The target is an ABC transporter substrate-binding protein from Paenibacillus.

Target sequence: MTKFGEMLGQEDAAKKAIDKFTATFTQAKDQLKGVEGTVAYAQVREKTMWLQGTKYAGHYYEPLGLKPPEQANGDGAELSLEGITKINPDYIFLGYFNYTDKSLPALADEWEKTDVWKSLKAVKANHVYKINGAVAFGYGPISRTYGVNAIVSALKK

Starting minibinder sequence: SMRELIKILYEDQQGSIKENEDFYKKMSKEEYIKVVSNDLFILGLHNGLVKESQKEEFDKLFKEEYGN

Modelled complex:
Amino acid sequence: MTKFGEMLGQEDAAKKAIDKFTATFTQAKDQLKGVEGTVAYAQVREKTMWLQGTKYAGHYYEPLGLKPPEQANGDGAELSLEGITKINPDYIFLGYFNYTDKSLPALADEWEKTDVWKSLKAVKANHVYKINGAVAFGYGPISRTYGVNAIVSALKK
Amino acid sequence: SMRELIKILYEDQQGSIKENEDFYKKMSKEEYIKVVSNDLFILGLHNGLVKESQKEEFDKLFKEEYGN
């Protein structure tokens, strides 16, 4: 009984987290009132940067009262260093896929060395946030809770 | 149980893993298990579902369930 009850206790906690994710988004939208400008979410891989589009990451925009750059409307796009400078977002979330194993390379680490990157509005304002992209860009309610909490923590300082 | 928690967390991540299979398919099985277990533990930890002290147990159980 104790072993079985322990096993169910962790499962119950996970199910409660799933049930609360809608309230989490509503609460986060209120907490993020006053954040102005555009927010870009990017996947960071070894040789590729991908701008998350509203079709796949829209839950981190309208439900939170956050504004996508024009280029993020729809599916998103593979992102070049020139491309990110044209976007010039106010806030950048870099979702690293190698977050838990830094022996794997990440293209953004090369971009950070360039004067072009350093000239970005978000970089100058220290509005570039590194998060676990493999988790934050998940589709499940537990993943989205992680993502919302990371966004609120970053922007509500 | 921690095994059931791991299954729930892994299911939560299936959409992302499928959408990014080009990233994961380049890994050896051993690399995949290590990376995904670490990501799921982070997910559990930040949602208050596990504690830091449970990392070794979590990784062992994930590997037992999905490592073969």
């Amino acid at each position: 009984m104790t072993k079985f009850g322990e096993m169910l206790g962790q499962e119950d906690a996970a199910k409660k987290a799933i049930d609360k994710f809608t309230a989490t988004f509503t609460q986060a939208k209120d907490q993020l009132k006053g954040v102005e400008g555009t927010v870009a979410y990017a996947q960071v891989r070894e040789k590729t940067m991908w701008l998350q589009g509203t079709k796949y990451a829209g839950h981190y925009y309208e439900p939170l009262g956050l504004k996508p750059p024009e280029q993020a409307n729809g599916d998103g796009a593979e992102l070049s260093l020139e491309g990110i400078t044209k976007i010039n977002p106010d806030y950048i979330f870099l979702g690293y896929f190698n977050y838990t194993d830094k022996s794997l390379p990440a293209l953004a680490d090369e971009w950070e060395k360039t004067d072009v990157w350093k000239s970005l509005k978000a970089v100058k304002a220290n509005h570039v946030y590194k998060i676990n992209g493999a988790v934050a860009f998940g589709y499940g309610p537990i993943s989205r809770t992680y993502g919302v909490n990371a966004i609120v923590s970053a922007l509500k300082k | 149980s921690m095994r059931e928690l791991i299954k729930i967390l892994y299911e939560d991540q299936q959409g992302s893993i499928k959408e990014n299979e080009d990233f994961y398919k380049k890994m050896s099985k051993e690399e995949y298990i290590k990376v995904v277990s670490n990501d799921l533990f982070i997910l559990g930890l930040h949602n208050g579902l596990v504690k830091e002290s449970q990392k070794e147990e979590f990784d062992k159980l994930f590997k037992e369930e999905y490592g073969n």

All structures and changes in binding described here are computed predictions, not laboratory measurements.

The first mutant changes Val35 to Gln in the binder's second helix, where the valine only grazes the target's Thr100. It comes out behind the starting design in the prediction. The mutant cannot be placed on the target with confidence, so the glutamine has no contacts to interpret, and so marginal an original contact does little to explain the loss. The starting design remains the reference, the best design so far and the one on which each mutant is built.

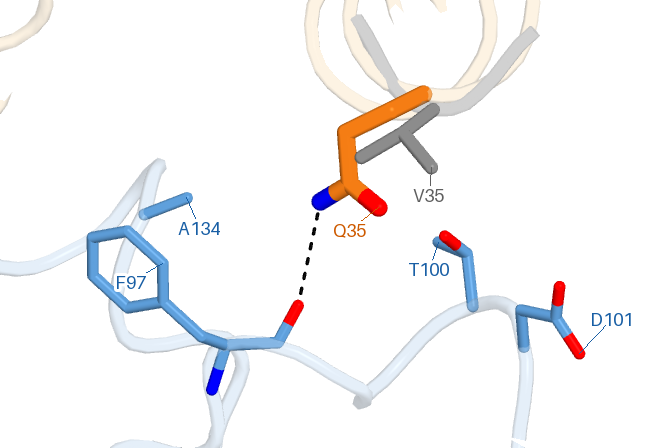
Val35 to Gln, with the old side chain in gray, the new one in orange, and target residues Phe97, Thr100, Asp101 and Ala134 in blue. Each close-up shows one of several predicted models, with close polar atoms joined by dashes; the discussion ignores those that don't recur across predictions.

The next mutant combines Phe23 to Tyr, Asp39 to Gly and Leu49 to Ile. In the first helix, Phe23 rests against the target's Phe97. In the second, Asp39 hydrogen bonds to target Thr100 and Asn132 and lies against Val135, while Leu49, in a loop, touches target Ala13 and Ala14. The modelled interaction gets much weaker, and no reliable arrangement of the complex emerges. Glycine is a plausible culprit, since it removes a hydrogen-bonding side chain and tends to destabilize a helix, but the three effects cannot be separated.

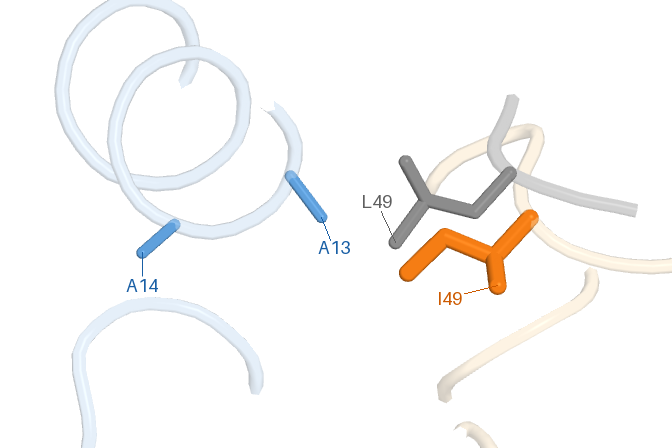
Leu49 to Ile, shown with target residues Ala13 and Ala14.

Another mutant carries Phe23 to Glu, Asp39 to Asn and His46 to Ser. Phe23 and Asp39 start with the contacts just described, and His46, in the second helix, leans on the target's Tyr146. This combination comes out far ahead in the prediction and becomes the reference. Glu23 keeps the contact with target Phe97 and adds one with Arg45, although it sits near the like charge of Glu46. Asn39 retains the hydrogen bond to target Asn132 and the packing on Val135, but gives up the bond to Thr100. Ser46 still touches target Tyr146 and now hydrogen bonds to Asn149 through both its side chain and its backbone.

Elsewhere, binder Tyr24 settles against target Phe97, binder Lys26 forms a salt bridge with target Glu46, and the backbone of binder Glu19 bonds to target Arg45, while binder Ile42 leaves target Tyr99. The added polar contacts, and the removal of a charge beside the nonpolar Val135, may both contribute, but the gain can only be assigned to the three swaps together.

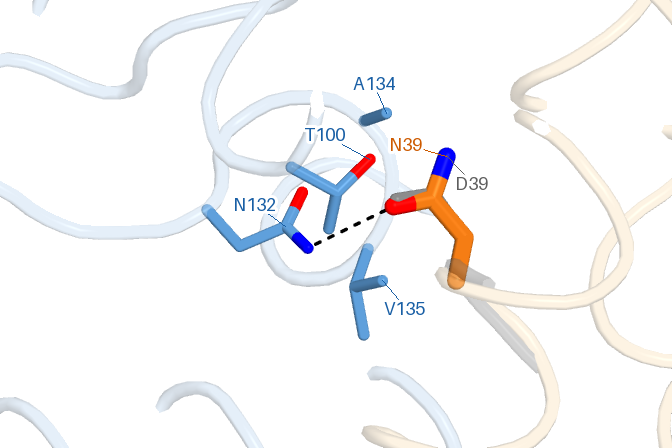
Asp39 to Asn, shown with target residues Thr100, Asn132, Ala134 and Val135.

Ser16 to Arg alters a first-helix residue that hydrogen bonds to the backbone of the target's Ala134. The swap is expected to hurt binding. The arginine lies against target Ala134 and Phe137 and bonds to the backbone of Phe137 instead, but it also brings a positive charge close to the target's Arg45. That repulsion, along with the loss of the serine's bond, probably outweighs the new contacts.

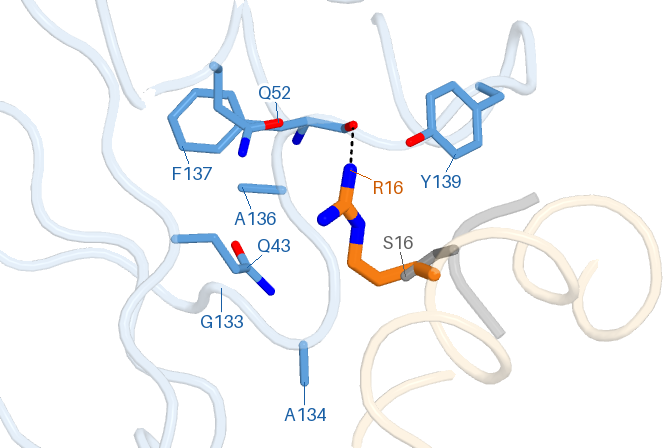
Ser16 to Arg, with nearby target residues including Ala134, Phe137 and Tyr139.

Glu4 to Gly, Asp12 to Glu and Leu43 to Phe are then made together. In the first helix, Glu4 touches the like-charged target Glu11, and Asp12 sits against target Gly140 and Ile142, hydrogen bonding to the backbone of Ile142 and Ser143 and to the Ser143 side chain. Leu43, in the second helix, contacts target Val135, Ile142 and Ser143. The mutant falls far behind in the prediction, and its position on the target is uncertain. Glutamate may be too long to reproduce the aspartate's bonds, and phenylalanine too bulky for the leucine's place, though this mutant isolates neither.

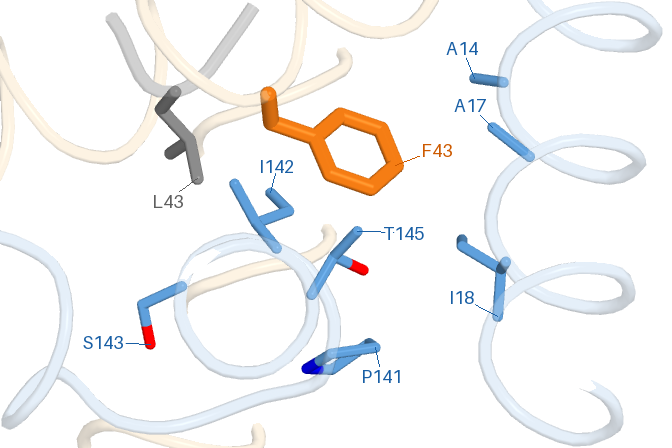
Leu43 to Phe, with nearby target residues including Pro141, Ile142, Ser143 and Thr145.

The following mutant brings together Tyr24 to Met, Asn47 to Arg and Leu49 to Tyr. Tyr24, in the first helix, lies on the target's Phe97. Asn47, in the second, bonds to the backbone of target Ile142 and touches Ile142 and Thr145, and Leu49 contacts target Ala13. Predicted binding is much weaker, with no dependable model of the complex. The swaps remove an aromatic pairing and replace a compact hydrogen-bonding residue with a long, charged one. Either could matter, as could the larger residue in the loop.

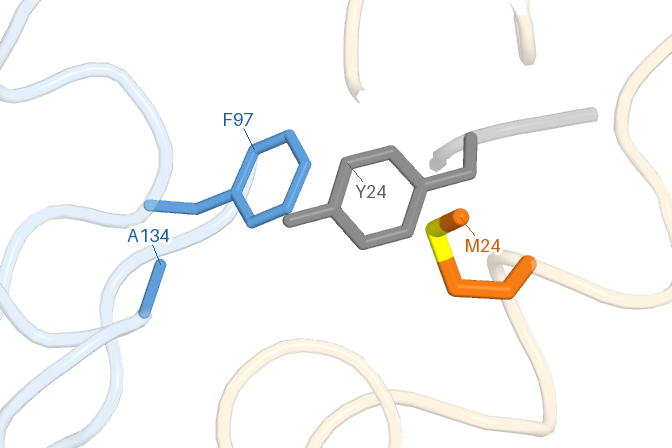
Tyr24 to Met, with the mutant laid onto the reference's pose beside target residues Phe97 and Ala134.

Asn39 to Tyr replaces the binder amide that hydrogen bonds to target Asn132 and rests on Val135. This single swap is expected to hurt binding severely. No well-defined complex is obtained, which suggests that a large ring does not fit the space the asparagine occupies.

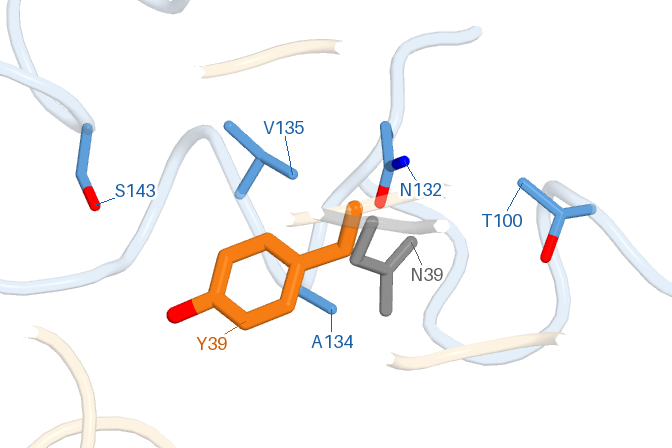
Asn39 to Tyr, shown with target residues Thr100, Asn132, Ala134, Val135 and Ser143.

Asn39 to Val puts a nonpolar residue of similar size against the same target residues, Asn132 and Val135. The mutant comes out far behind in the prediction, again without a trustworthy placement. Excess bulk is therefore unlikely to be the whole story at this position. Valine cannot hydrogen bond through its side chain, and it branches close to the backbone, which changes its shape and suits a helix poorly.

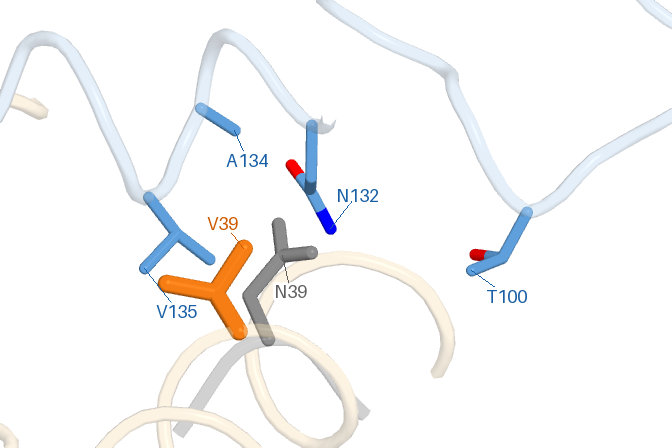
Asn39 to Val, shown with target residues Thr100, Asn132, Ala134 and Val135.

Asp12 to Gly removes the binder side chain that nestles against target Gly140 and Ile142 and bonds to Ile142 and Ser143. The modelled interaction weakens sharply. Gly12 makes no lasting contact with the target, and binder Ile8, Leu9 and Leu49 lose their hold on target Ala14, Ile142 and Ala13, respectively, although binder Asn47 gains a bond to target Thr145. The aspartate appears to be an anchor. Its carboxylate suits the backbone NH groups exposed at the start of a target helix, and it may hold neighbouring binder residues in place.

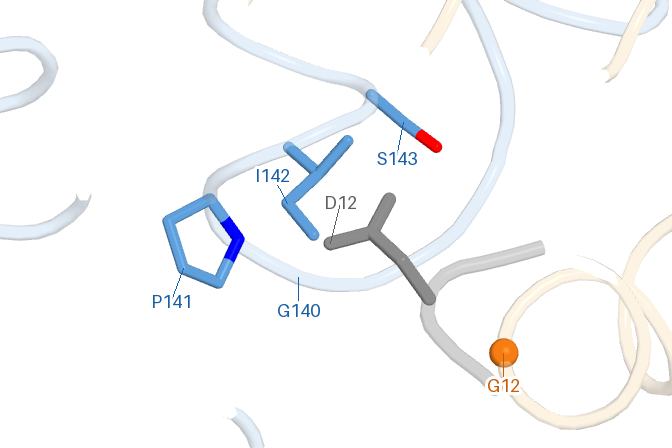
Asp12 to Gly, shown with target residues Gly140, Pro141, Ile142 and Ser143.

Asn39 to Ser keeps a polar group at the binder position facing target Asn132 and Val135, but shortens it. The prediction puts this mutant far behind the reference. The serine only brushes target Thr100, Asn132 and Val135. Binder Ile8 and Ile42 pick up contacts, but binder Glu19 loses its backbone bond to target Arg45, and Leu49 parts from target Ala13. Taken with tyrosine and valine, this suggests that the site needs a polar side chain of about asparagine's reach and shape.

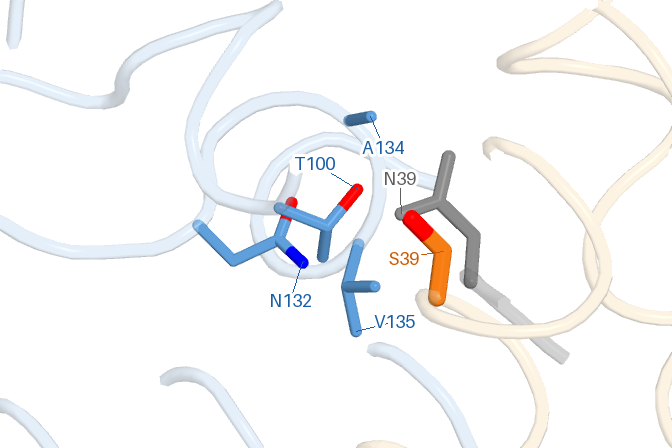
Asn39 to Ser, shown with target residues Thr100, Asn132, Ala134 and Val135.

The next mutant combines Gln13 to Phe, Ser46 to Met and Leu49 to Trp. Gln13, in the first helix, hydrogen bonds to target Ser143; Ser46 touches target Tyr146 and bonds to Asn149; and Leu49 contacts target Ala13. Predicted binding is essentially unchanged, and the swaps are not kept. Phe13 lies on target Ala134 and Val135, and Met46 stays against Tyr146. Trp49 spreads across target Ala13, Ala14, Ala17 and Ile142, with a backbone bond to Gln10. However, the bonds from positions 13 and 46 are gone, and binder Asn47 loses its contacts with target Ile142 and Thr145. The added nonpolar packing seems roughly to offset these losses.

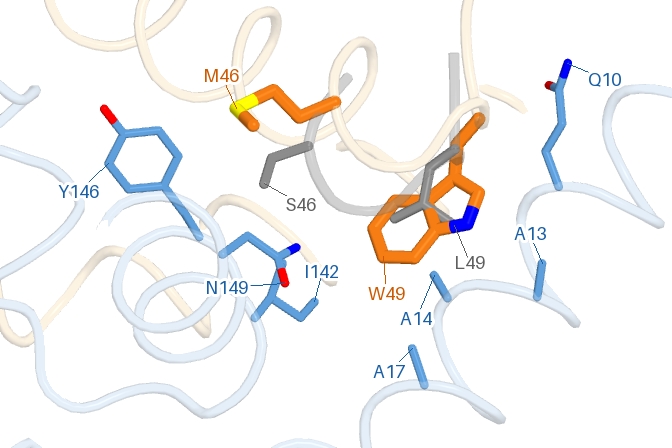
Leu49 to Trp and Ser46 to Met, with target residues including Ala13, Ala14, Ala17, Ile142, Tyr146 and Asn149.

Glu19 to Gln neutralizes a first-helix residue that touches and hydrogen bonds to target Tyr139, and whose backbone bonds to target Arg45. The modelled interaction gets stronger, and this mutant becomes the reference. Gln19 keeps both bonds and adds others to target Gln43 and Gln52. An amide can donate as well as accept hydrogen bonds, which probably suits this cluster of neutral polar groups better than a carboxylate does. Binder Asp12 also gains a backbone bond to target Gly140, while binder Ile8 leaves target Ala14. The bond from binder Asn39 to target Asn132 drops out too, so that bond alone is unlikely to explain the preference for asparagine.

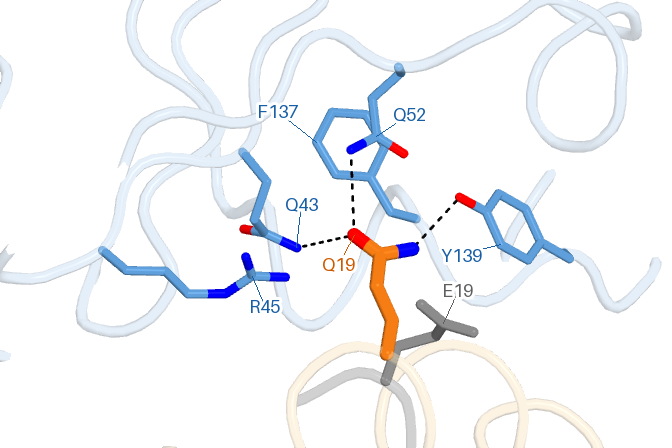
Glu19 to Gln, shown with target residues Gln43, Arg45, Gln52, Phe137 and Tyr139.

Leu43 to Met changes a binder residue that, in the current reference, lies against target Val135, Ile142 and Tyr146. The swap is expected to help binding and is carried forward. Met43 keeps target Val135 and Ile142 and touches Ser143 in place of Tyr146. Nearby, binder Gln13 shifts its backbone partner from target Val135 to Ala134, and binder Asn38 meets target Thr100. Against this, the backbone bonds of binder Asp12 and Gln19 are lost, and binder Glu31 approaches the like-charged target Asp101. The contacts show no clear net gain, but the flexible, unbranched methionine may fit this mostly nonpolar patch more comfortably.

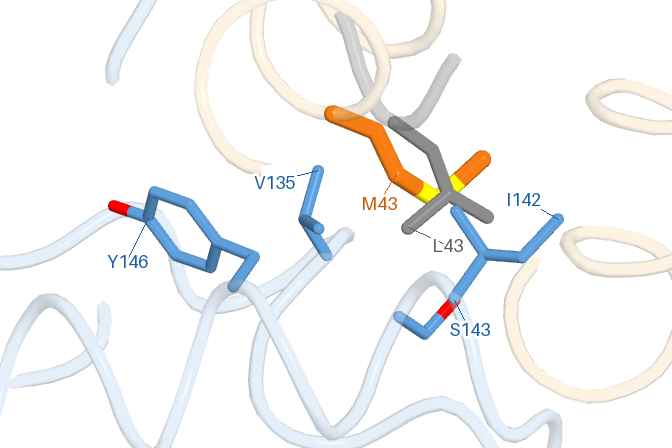
Leu43 to Met, shown with target residues Val135, Ile142, Ser143 and Tyr146.

Met43 to Phe places a ring where the binder's methionine meets target Val135, Ile142 and Ser143. Here the modelled interaction becomes far weaker, and the binder has no convincing placement. The site apparently accepts aliphatic side chains but not a broad, rigid ring. Phenylalanine at this position may thus have been enough to account for the predicted loss in the earlier triple mutant that contained it.

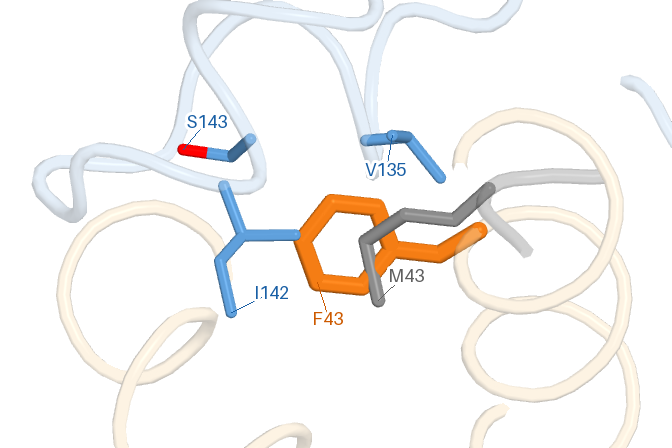
Met43 to Phe, shown with target residues Val135, Ile142 and Ser143.

Lys7 to Asp reverses the charge of a first-helix residue that has no persistent contact with the target. The mutant comes out level with the reference in the prediction and is not retained. The aspartate does not engage the target either, which probably explains why the charge matters so little.

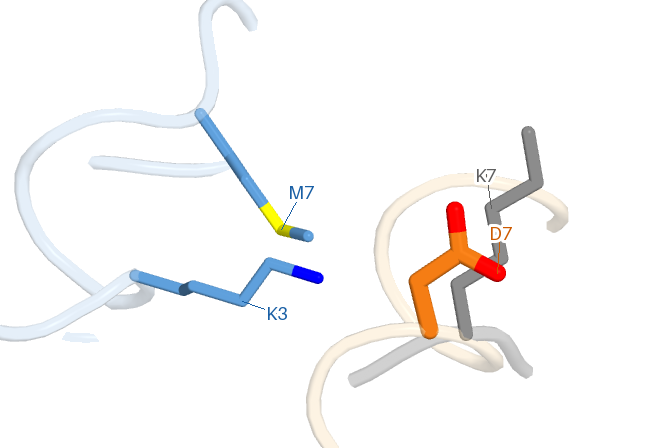
Lys7 to Asp, shown with target residues Lys3 and Met7.

Glu23 to Met replaces the binder residue that lies against target Arg45 and Phe97, close to the negative charge of target Glu46. Predicted binding stays about the same, and the reference keeps its glutamate. Methionine makes the same packing contacts without the like-charge pairing. This position seems to contribute mainly through packing, perhaps because a glutamate's attraction to Arg45 and repulsion from Glu46 roughly cancel.

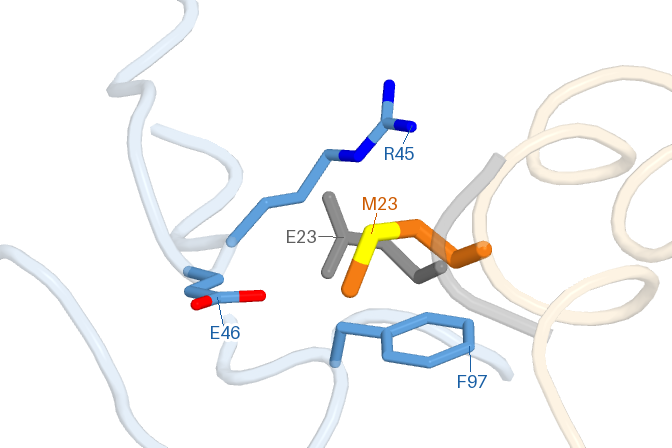
Glu23 to Met, shown with target residues Arg45, Glu46 and Phe97.

The best design overall carries Glu19 to Gln, Phe23 to Glu, Asp39 to Asn, Leu43 to Met and His46 to Ser. It comes out far ahead of the starting design in the prediction, and its interface is modelled with confidence.

Final sequence: SMRELIKILYEDQQGSIKQNEDEYKKMSKEEYIKVVSNNLFIMGLSNGLVKESQKEEFDKLFKEEYGN

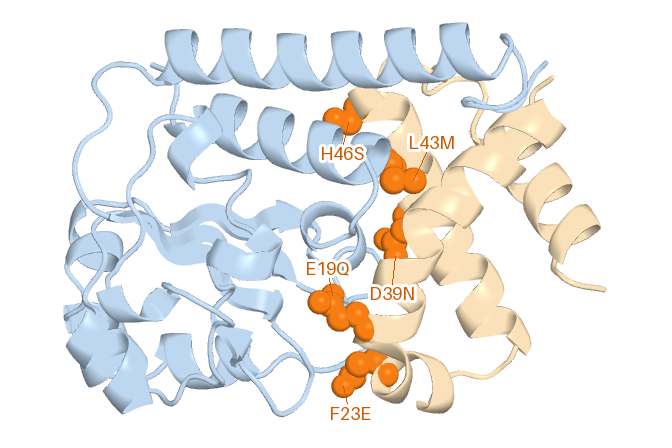
The whole final complex, with the target in pale blue, the binder in pale orange, and side chains that differ from the start as orange spheres.

For this target, the predictions favor two helices that combine closely fitted polar residues with aliphatic packing. In the binder's first helix, they favor aspartate at position 12 against target Gly140, Ile142 and Ser143, serine at 16 beside the backbone of Ala134, and a neutral amide at 19 near Tyr139. Binder Asn20, Glu23, Tyr24 and Met27 gather around target Phe97, with methionine serving about as well at 23, and binder Lys26 pairs with target Glu46. In the second helix, the predictions favor asparagine at 39 against target Asn132 and Val135, and methionine over leucine at 43 against Val135 and Ile142. Binder Ser46 and Asn47 add hydrogen bonds to target Asn149 and Ile142, although neither was changed on its own.

The predictions argue against glycine at binder position 12, arginine at 16 near the target's Arg45, glutamine at 35, tyrosine, valine or serine at 39, and phenylalanine at 43. They show no benefit from reversing a charge that does not contact the target, or from adding nonpolar bulk at the expense of existing hydrogen bonds.